The binder covers a patch of strands, loops and a short stretch of helix on MBT domain-containing protein 1-like, from Clupeocephala. The patch mixes greasy and aromatic side chains with charged ones, and the 63-residue minibinder meets it with two helices and their connecting loop.

Target sequence: YSNLPFRWFEYLKESKSLAAPVNLFNKEVPNHRFCPGMKLEAVDLMEPRLVCVATVTRIVHRLLRIHFDGWEDEYDQWVDCESPDLYPVGWCQLTGYQLQPPAVTAGSRELQSASKQRKKSQQYKGQKK

Starting binder: SFEAMKEARIKELKEIIQGLKEIIFDIETSPILQKYGSQKEILQLAKVEKYFFEKELKEVLAQ

Structure prediction before any mutation:
């Protein structure tokens, strides 16, 4: 009793099909000019209806670390440099969309819980290590 | 020169690979980031790019 392993070459030949070229999946990196410290307006991907004051804090190749001003660093998010969720400073004012200002300092974070659904208490144990 | 360009590329590849390792660790150890599909997508992108840059580094070192 034998099992035939799947082989791409034979399948493509039998189905008379072409594999998508690898370069369609690994696009060249744009010559982006983002630098650490630059301010922008960014969608909070944890609450994606919100556009917030943010800072680019790290750059690795095409990936950017986005820090939401006034929030803890644990809420930072990584995005691609071409992410549709990044806007220049002034975009909300131009479009009439509401901009979330920098978060209030640590001394008042507990009073903010109603609008943010107490994010500190929503930490999941199953996601640790 | 060829050797200077090769050495510059090696340095660049090592820095990118190290940064990608750090992103992977950051997302994989974050109880917040791991629960969001957008960050899981970035995690997969970082792993794929690290694989290709590591392959390129091996090729450059073999020249």
């Amino acid at each position: 009793y034998s099992n035939l392993p799947f082989r791409w070459f034979e399948y493509l030949k039998e189905s008379k099909s072409l594999a998508a070229p690898v370069n369609l999946f690994n696009k060249e990196v744009p010559n982006h000019r983002f630098c650490p410290g630059m301010k922008l307006e960014a969608v909070d991907l944890m609450e994606p209806r919100l556009v917030c004051v943010a800072t680019v804090t790290r750059i690795v190749h095409r990936l950017l670390r986005i820090h939401f001003d006034g929030w803890e660093d644990e809420y930072d998010q990584w995005v691609d440099c071409e992410s549709p969720d990044l806007y220049p400073v002034g975009w909300c004012q131009l479009t009439g969309y509401q901009l979330q200002p920098p978060a209030v300092t640590a001394g008042s974070r507990e009073l903010q819980s109603a609008s943010k659904q107490r994010k500190k208490s929503q930490q999941y144990k199953g996601q640790k290590k | 020169s060829f050797e200077a360009m090769k050495e510059a590329r090696i340095k660049e590849l090592k820095e990118i690979i190290q940064g990608l390792k750090e992103i992977i660790f950051d997302i994989e150890t974050s109880p917040i980031l791991q629960k969001y599909g957008s960050q899981k997508e970035i995690l997969q992108l970082a792993k794929v790019e690290k694989y290709f840059f590591e392959k390129e580094l091996k090729e450059v070192l073999a020249q």

All structures and outcomes here come from computation, not measurement. Each candidate makes substitutions in the working design, the best binder so far, and is compared with it.

## Candidate 1

Is the E22D/I23V variant a poorer binder than the starting design?

Prediction: No, it is a better one, and becomes the working design. In the first helix, the shorter D22 keeps the salt bridge to target R58 and adds packing against it, while V23 still reaches target V60, L63 and W78. The closer fit at R58 may explain the gain.

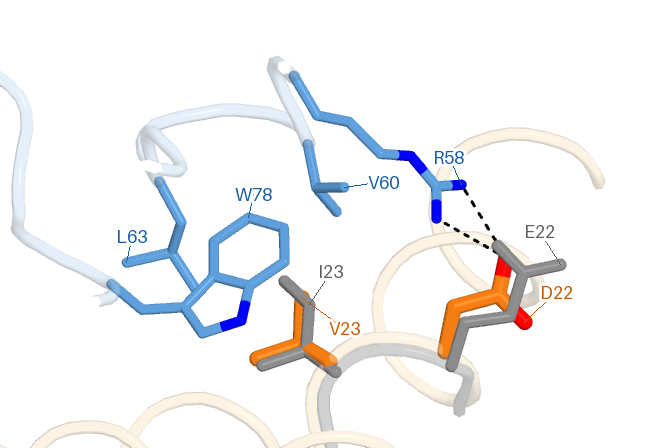
E22D and I23V by target R58, V60, L63 and W78, with old side chains gray, new ones orange and target residues blue. Dashes in these pictures mark polar contacts in a single prediction; the description keeps to bonds found in a majority of the models.

## Candidate 2

Suppose someone swaps in I16W/A46F. Is that an upgrade?

Prediction: No, a large downgrade, with no reliable placement on the target. Before the change, I16 in the first helix rests on target H61, and A46 in the second grazes target L63. There may be no room for one or both aromatic rings.

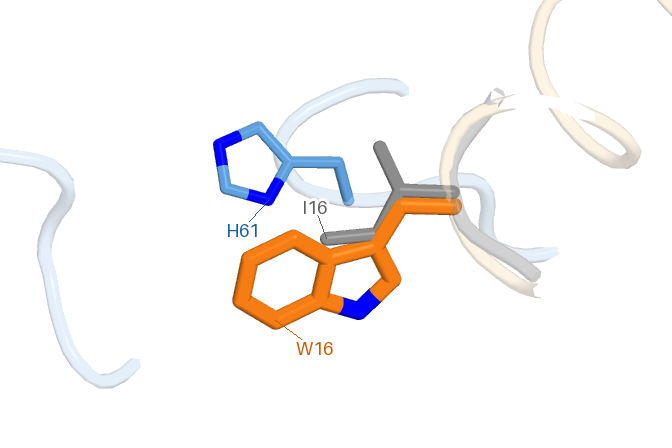
I16W near target H61, with the variant laid onto the earlier pose.

## Candidate 3

Does L20A/V23I/Y36M/F52L compromise binding?

Prediction: Yes, binding is compromised. Alanine at 20 gives up most of leucine's packing on target V60, a plausible cost. I23 keeps the same partners, M36 in the loop adds target L45 to M46, and L52 only brushes the target.

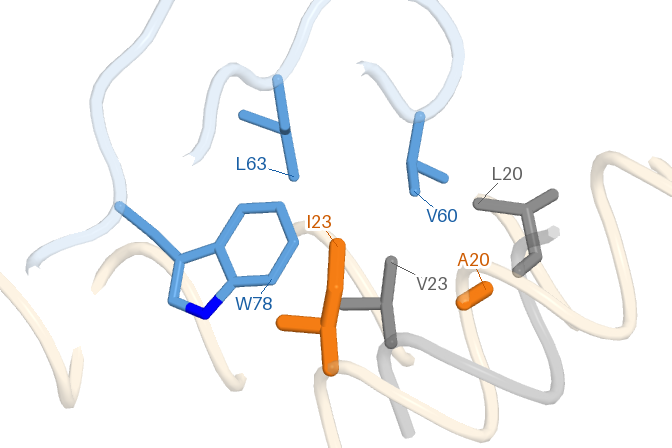
V23I and L20A by target V60, L63 and W78.

## Candidate 4

Is I27F/I32W/L33N/F53T beneficial, detrimental or neutral?

Prediction: Strongly detrimental. The binder shifts. F27 stays on target W78, but the bulky W32 in the loop trades target E74 and Y75 for Q123, and N33 only grazes target D76. The small T53 nearly loses target H61. Both the loop and the second helix seem to fit less well.

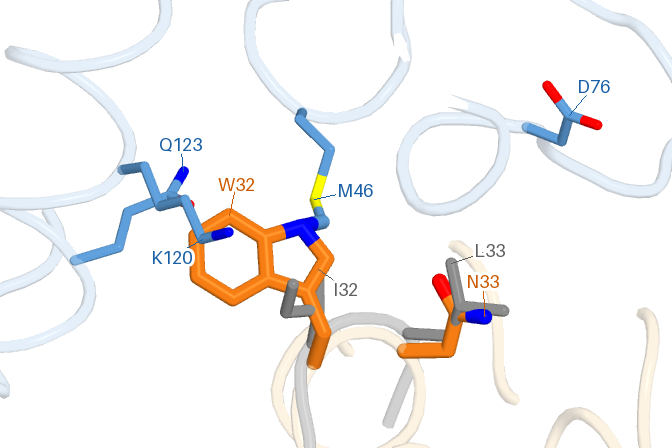
I32W and L33N with target M46, D76, K120 and Q123, the old binder laid onto the new pose.

## Candidate 5

Which binds more strongly, L33I/I42V or the working design?

Prediction: The working design. Position 33 remains marginal, but valine at 42, one carbon shorter, keeps target L63 and W78 while losing V79. Binder I16 also leaves target H61. Isoleucine probably fills the greasy site under the second helix better.

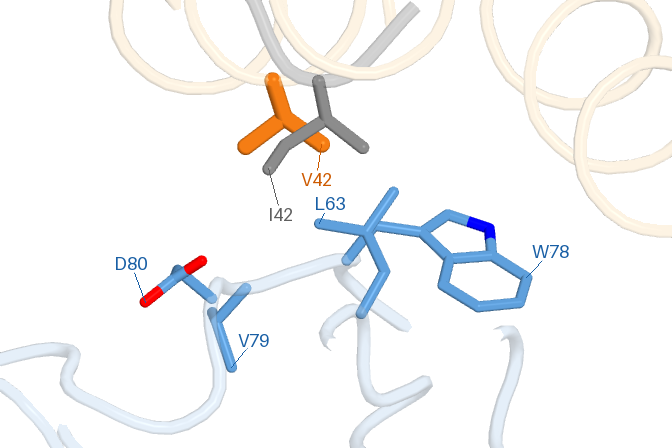
I42V by target L63, W78, V79 and D80.

## Candidate 6

Is the I27M/Y36M/Q39K/E49D variant a poorer binder?

Prediction: Yes, far poorer. Q39, in the second helix, packs against target Q77 and hydrogen-bonds to the backbone of target W78; lysine does neither, which may be the main cost. M27 keeps target W78, M36 gains neighbors and D49 stays peripheral.

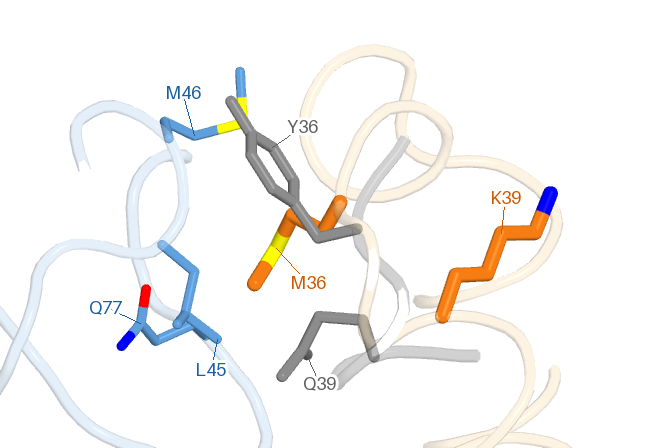
Y36M and Q39K with target L45, M46 and Q77, the old binder laid onto the new pose.

## Candidate 7

Would S38T/Q39R be an upgrade?

Prediction: No, a downgrade. T38, like serine, only skims target L45. R39 lies against that leucine and forfeits glutamine's backbone hydrogen bond, while binder V23 and I42 lose target L63 and W78, respectively. A long, charged side chain seems a poor substitute for the amide.

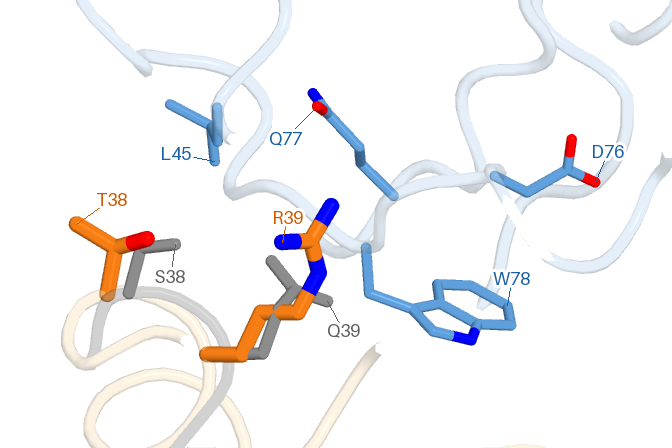
Q39R and S38T by target L45, D76, Q77 and W78.

## Candidate 8

Does V23I/Y36M/L45K/E49M compromise binding?

Prediction: It doesn't; it strengthens it, and becomes the working design. In the second helix, K45 forms a salt bridge with target D80 despite the like charge of target R62 nearby. M49 packs against target H61 and L63, where glutamate made little contact. I23 keeps valine's partners, and M36 spans target L45 and M46. Those two also appear in weaker candidate 3, so K45 and M49 are the likelier contributors.

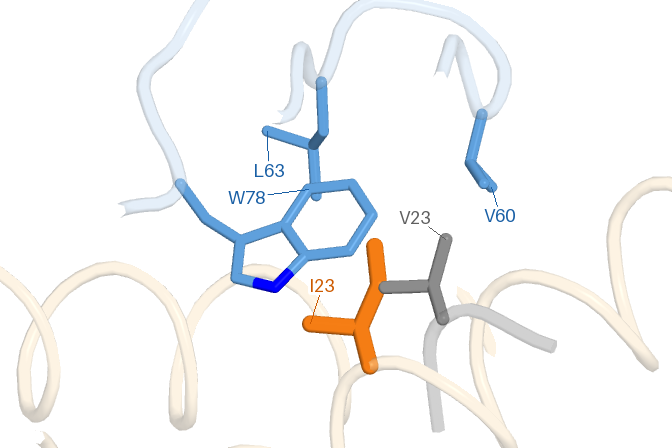
V23I by target V60, L63 and W78.

## Candidate 9

Is D22E/I32T/Q39K/F52S beneficial, detrimental or neutral?

Prediction: Strongly detrimental. E22 keeps the salt bridge to target R58 but not the packing. The smaller, polar T32 lets go of target M46 and Y75, K39 finds no lasting partner, and binder D26 loses its hydrogen bond to target W78. A new hydrogen bond from S52 to target N26 apparently cannot compensate.

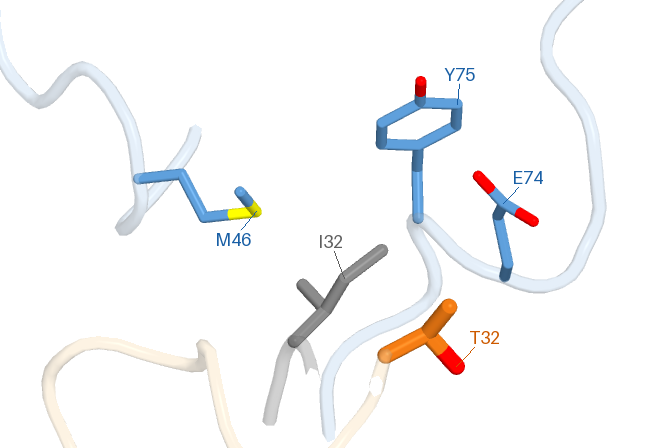
I32T by target M46, E74 and Y75.

## Candidate 10

Which binds more strongly, L20R/D22N/K45E/F52I or the working design?

Prediction: The working design, by far. The variant has no dependable pose, so explanations are tentative. It removes the charges that pair with target R58 and D80, puts a charge where leucine covered target V60, and replaces the ring resting on target V22.

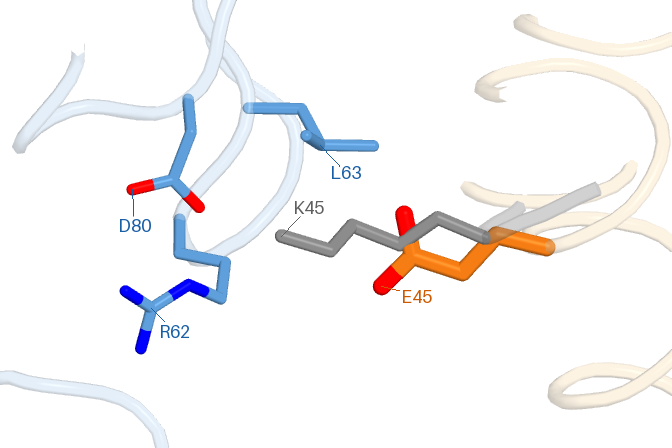
K45E by target R62, L63 and D80.

## Candidate 11

Is the K45I/M49E variant a poorer binder?

Prediction: Yes, a poorer one. I45 cannot pair with target D80 and makes no consistent contact. E49 lies against target R62, abandoning methionine's hold on target H61 and L63. This supports the value of K45 and M49 together, without separating them.

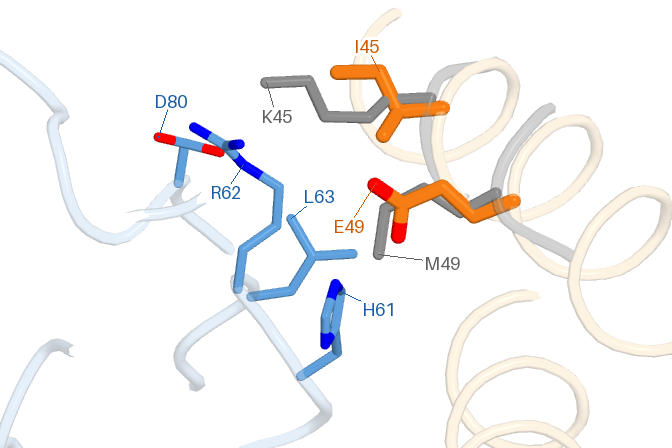
M49E and K45I by target H61, R62, L63 and D80.

## Candidate 12

Suppose someone swaps in Y51K/F52E. Is that an upgrade?

Prediction: Yes, an upgrade, and it becomes the working design. Two aromatics in the second helix become charged residues, neither steadily touching the target. Packing of F52 on target V22 and of binder S38 on target L45 disappears. The contacts do not explain this gain.

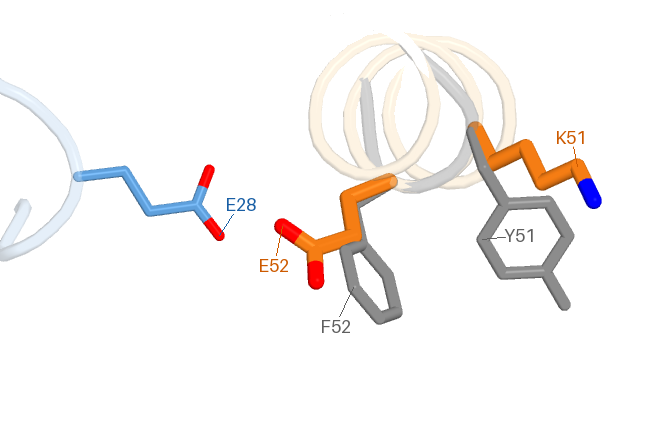
F52E and Y51K with target E28, the old binder laid onto the new pose.

## Candidate 13

Does G19V/I23Y/K45L/E56R compromise binding?

Prediction: Yes, severely, and the pose is uncertain. G19 lies close to target R58 and V60, and I23 nestles among target V60, L63 and W78, so larger side chains may crowd the first helix. The salt bridge to target D80 is also sacrificed; any benefit from reversing the charge near target E28 is hidden.

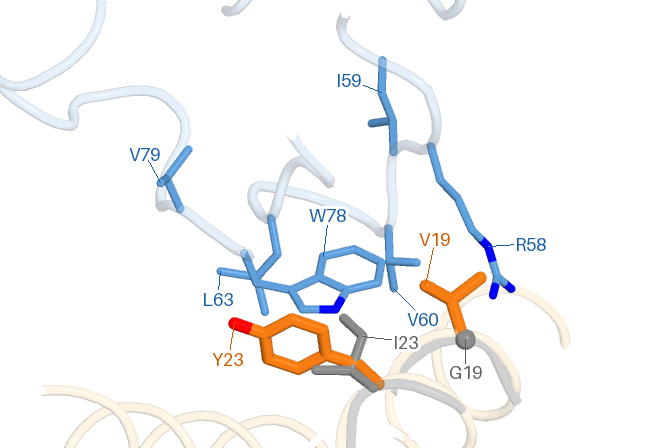
I23Y and G19V by target R58, V60, L63 and W78, with the variant laid onto the earlier pose.

## Candidate 14

Is I16S/D26E/Q39L/E52M beneficial, detrimental or neutral?

Prediction: Strongly detrimental. S16 adds a hydrogen bond to target H61, E26 keeps aspartate's bonds to target R65 and W78, and M52 stays clear of the target. However, leucine at 39 cannot replace glutamine's hydrogen bond, a likely cost. The binder shifts, and its M49 leaves target L63.

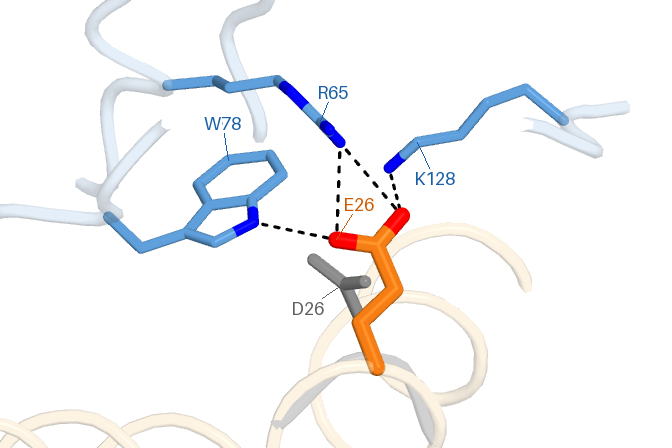
D26E with target R65, W78 and K128, the old binder laid onto the new pose.

## Candidate 15

Which binds more strongly, L20E/A46W or the working design?

Prediction: The working design, by a wide margin; the variant cannot be placed reliably. Glutamate suits the greasy target V60 poorly, and tryptophan may be too large beside target L63. Either could be responsible.

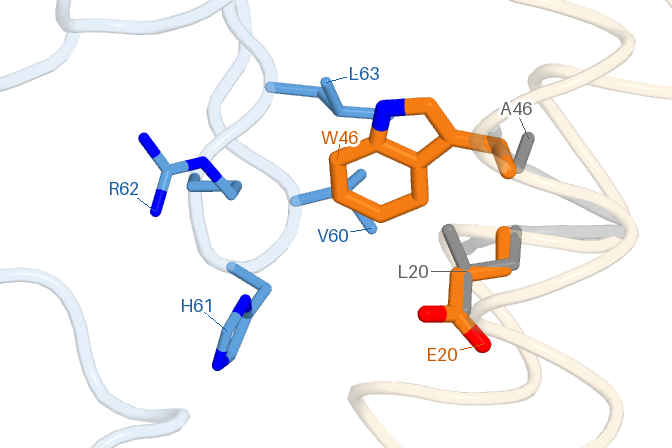
A46W and L20E by target V60, H61, R62 and L63, with the variant laid onto the earlier pose.

## Candidate 16

Is the D26E/K35R variant a poorer binder?

Prediction: No, it is about equivalent, and the working design stays. The longer acid in the first helix preserves the salt bridge to target R65 and the hydrogen bond to target W78. Loop position 35 remains out of contact. Binder I27 slips off target W78 at little apparent cost.

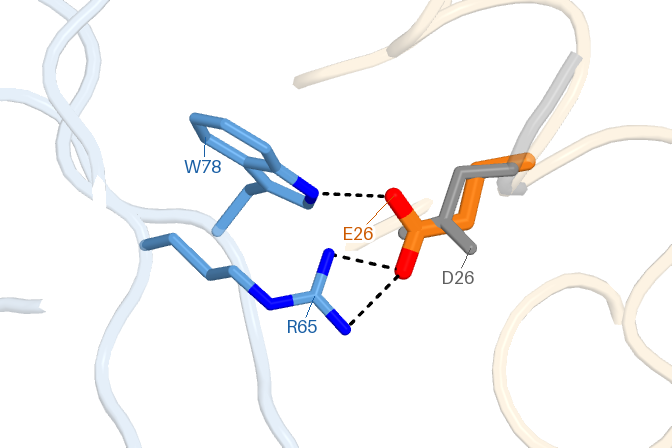
D26E by target R65 and W78.

## Candidate 17

Would I32H/K35H/M36I/Q39I be an upgrade?

Prediction: No, a downgrade. H32 keeps isoleucine's partners and adds a hydrogen bond to target E74, while H35 makes no lasting contact. But I36 loses target L45, and the hydrogen bonds from positions 39 and 26 to target W78 both vanish, probably outweighing the new one.

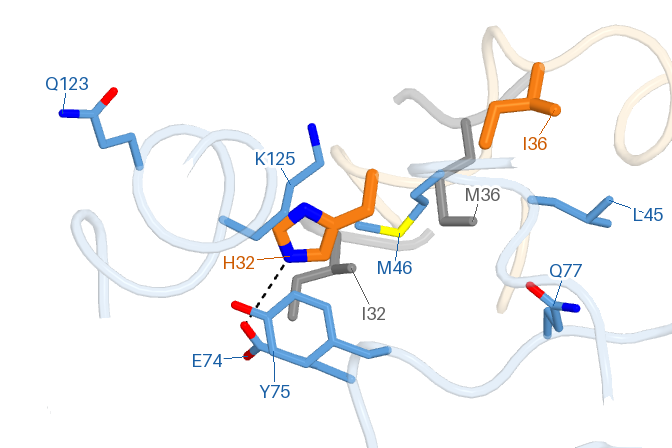
I32H and M36I by target L45, M46, E74, Y75 and Q77.

## What does this target want?

The best design is candidate 12, which carries E22D/Y36M/L45K/E49M/Y51K/F52E and is predicted to bind far better than the start, with a confidently modelled interface.

Final binder: SFEAMKEARIKELKEIIQGLKDIIFDIETSPILQKMGSQKEILQKAKVMKKEFEKELKEVLAQ

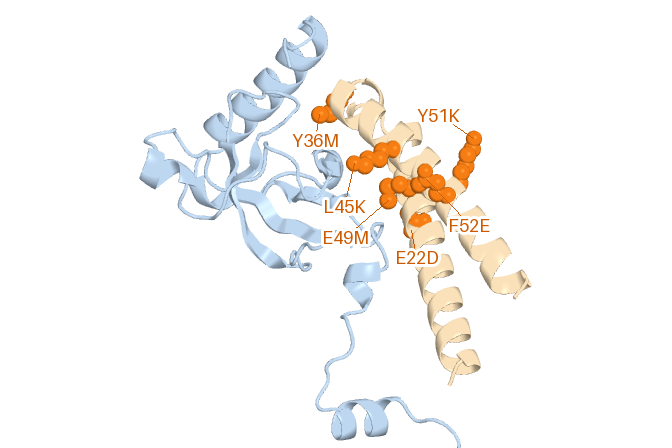
The final complex, with the target pale blue, the binder pale orange and side chains that differ from the start as orange spheres.

The predictions favor medium-sized greasy side chains over target V60, L63, W78 and V79, supplied by binder L20, isoleucine or valine at 23, I27 and I42. Binder I16, M49 and F53 cover target H61, while I32 and M36 cover target M46.

Around this core they favor complementary charges: aspartate at 22 for target R58, either acid at 26 for target R65, and lysine at 45 for target D80. Glutamine at 39 bonds to the backbone of target W78, and every candidate replacing it fares worse.

They disfavor bulky rings at binder positions 16, 23 and 46, a small or charged residue at 20, and shortening 42. Because substitutions always come in groups, these preferences for single positions remain inferences.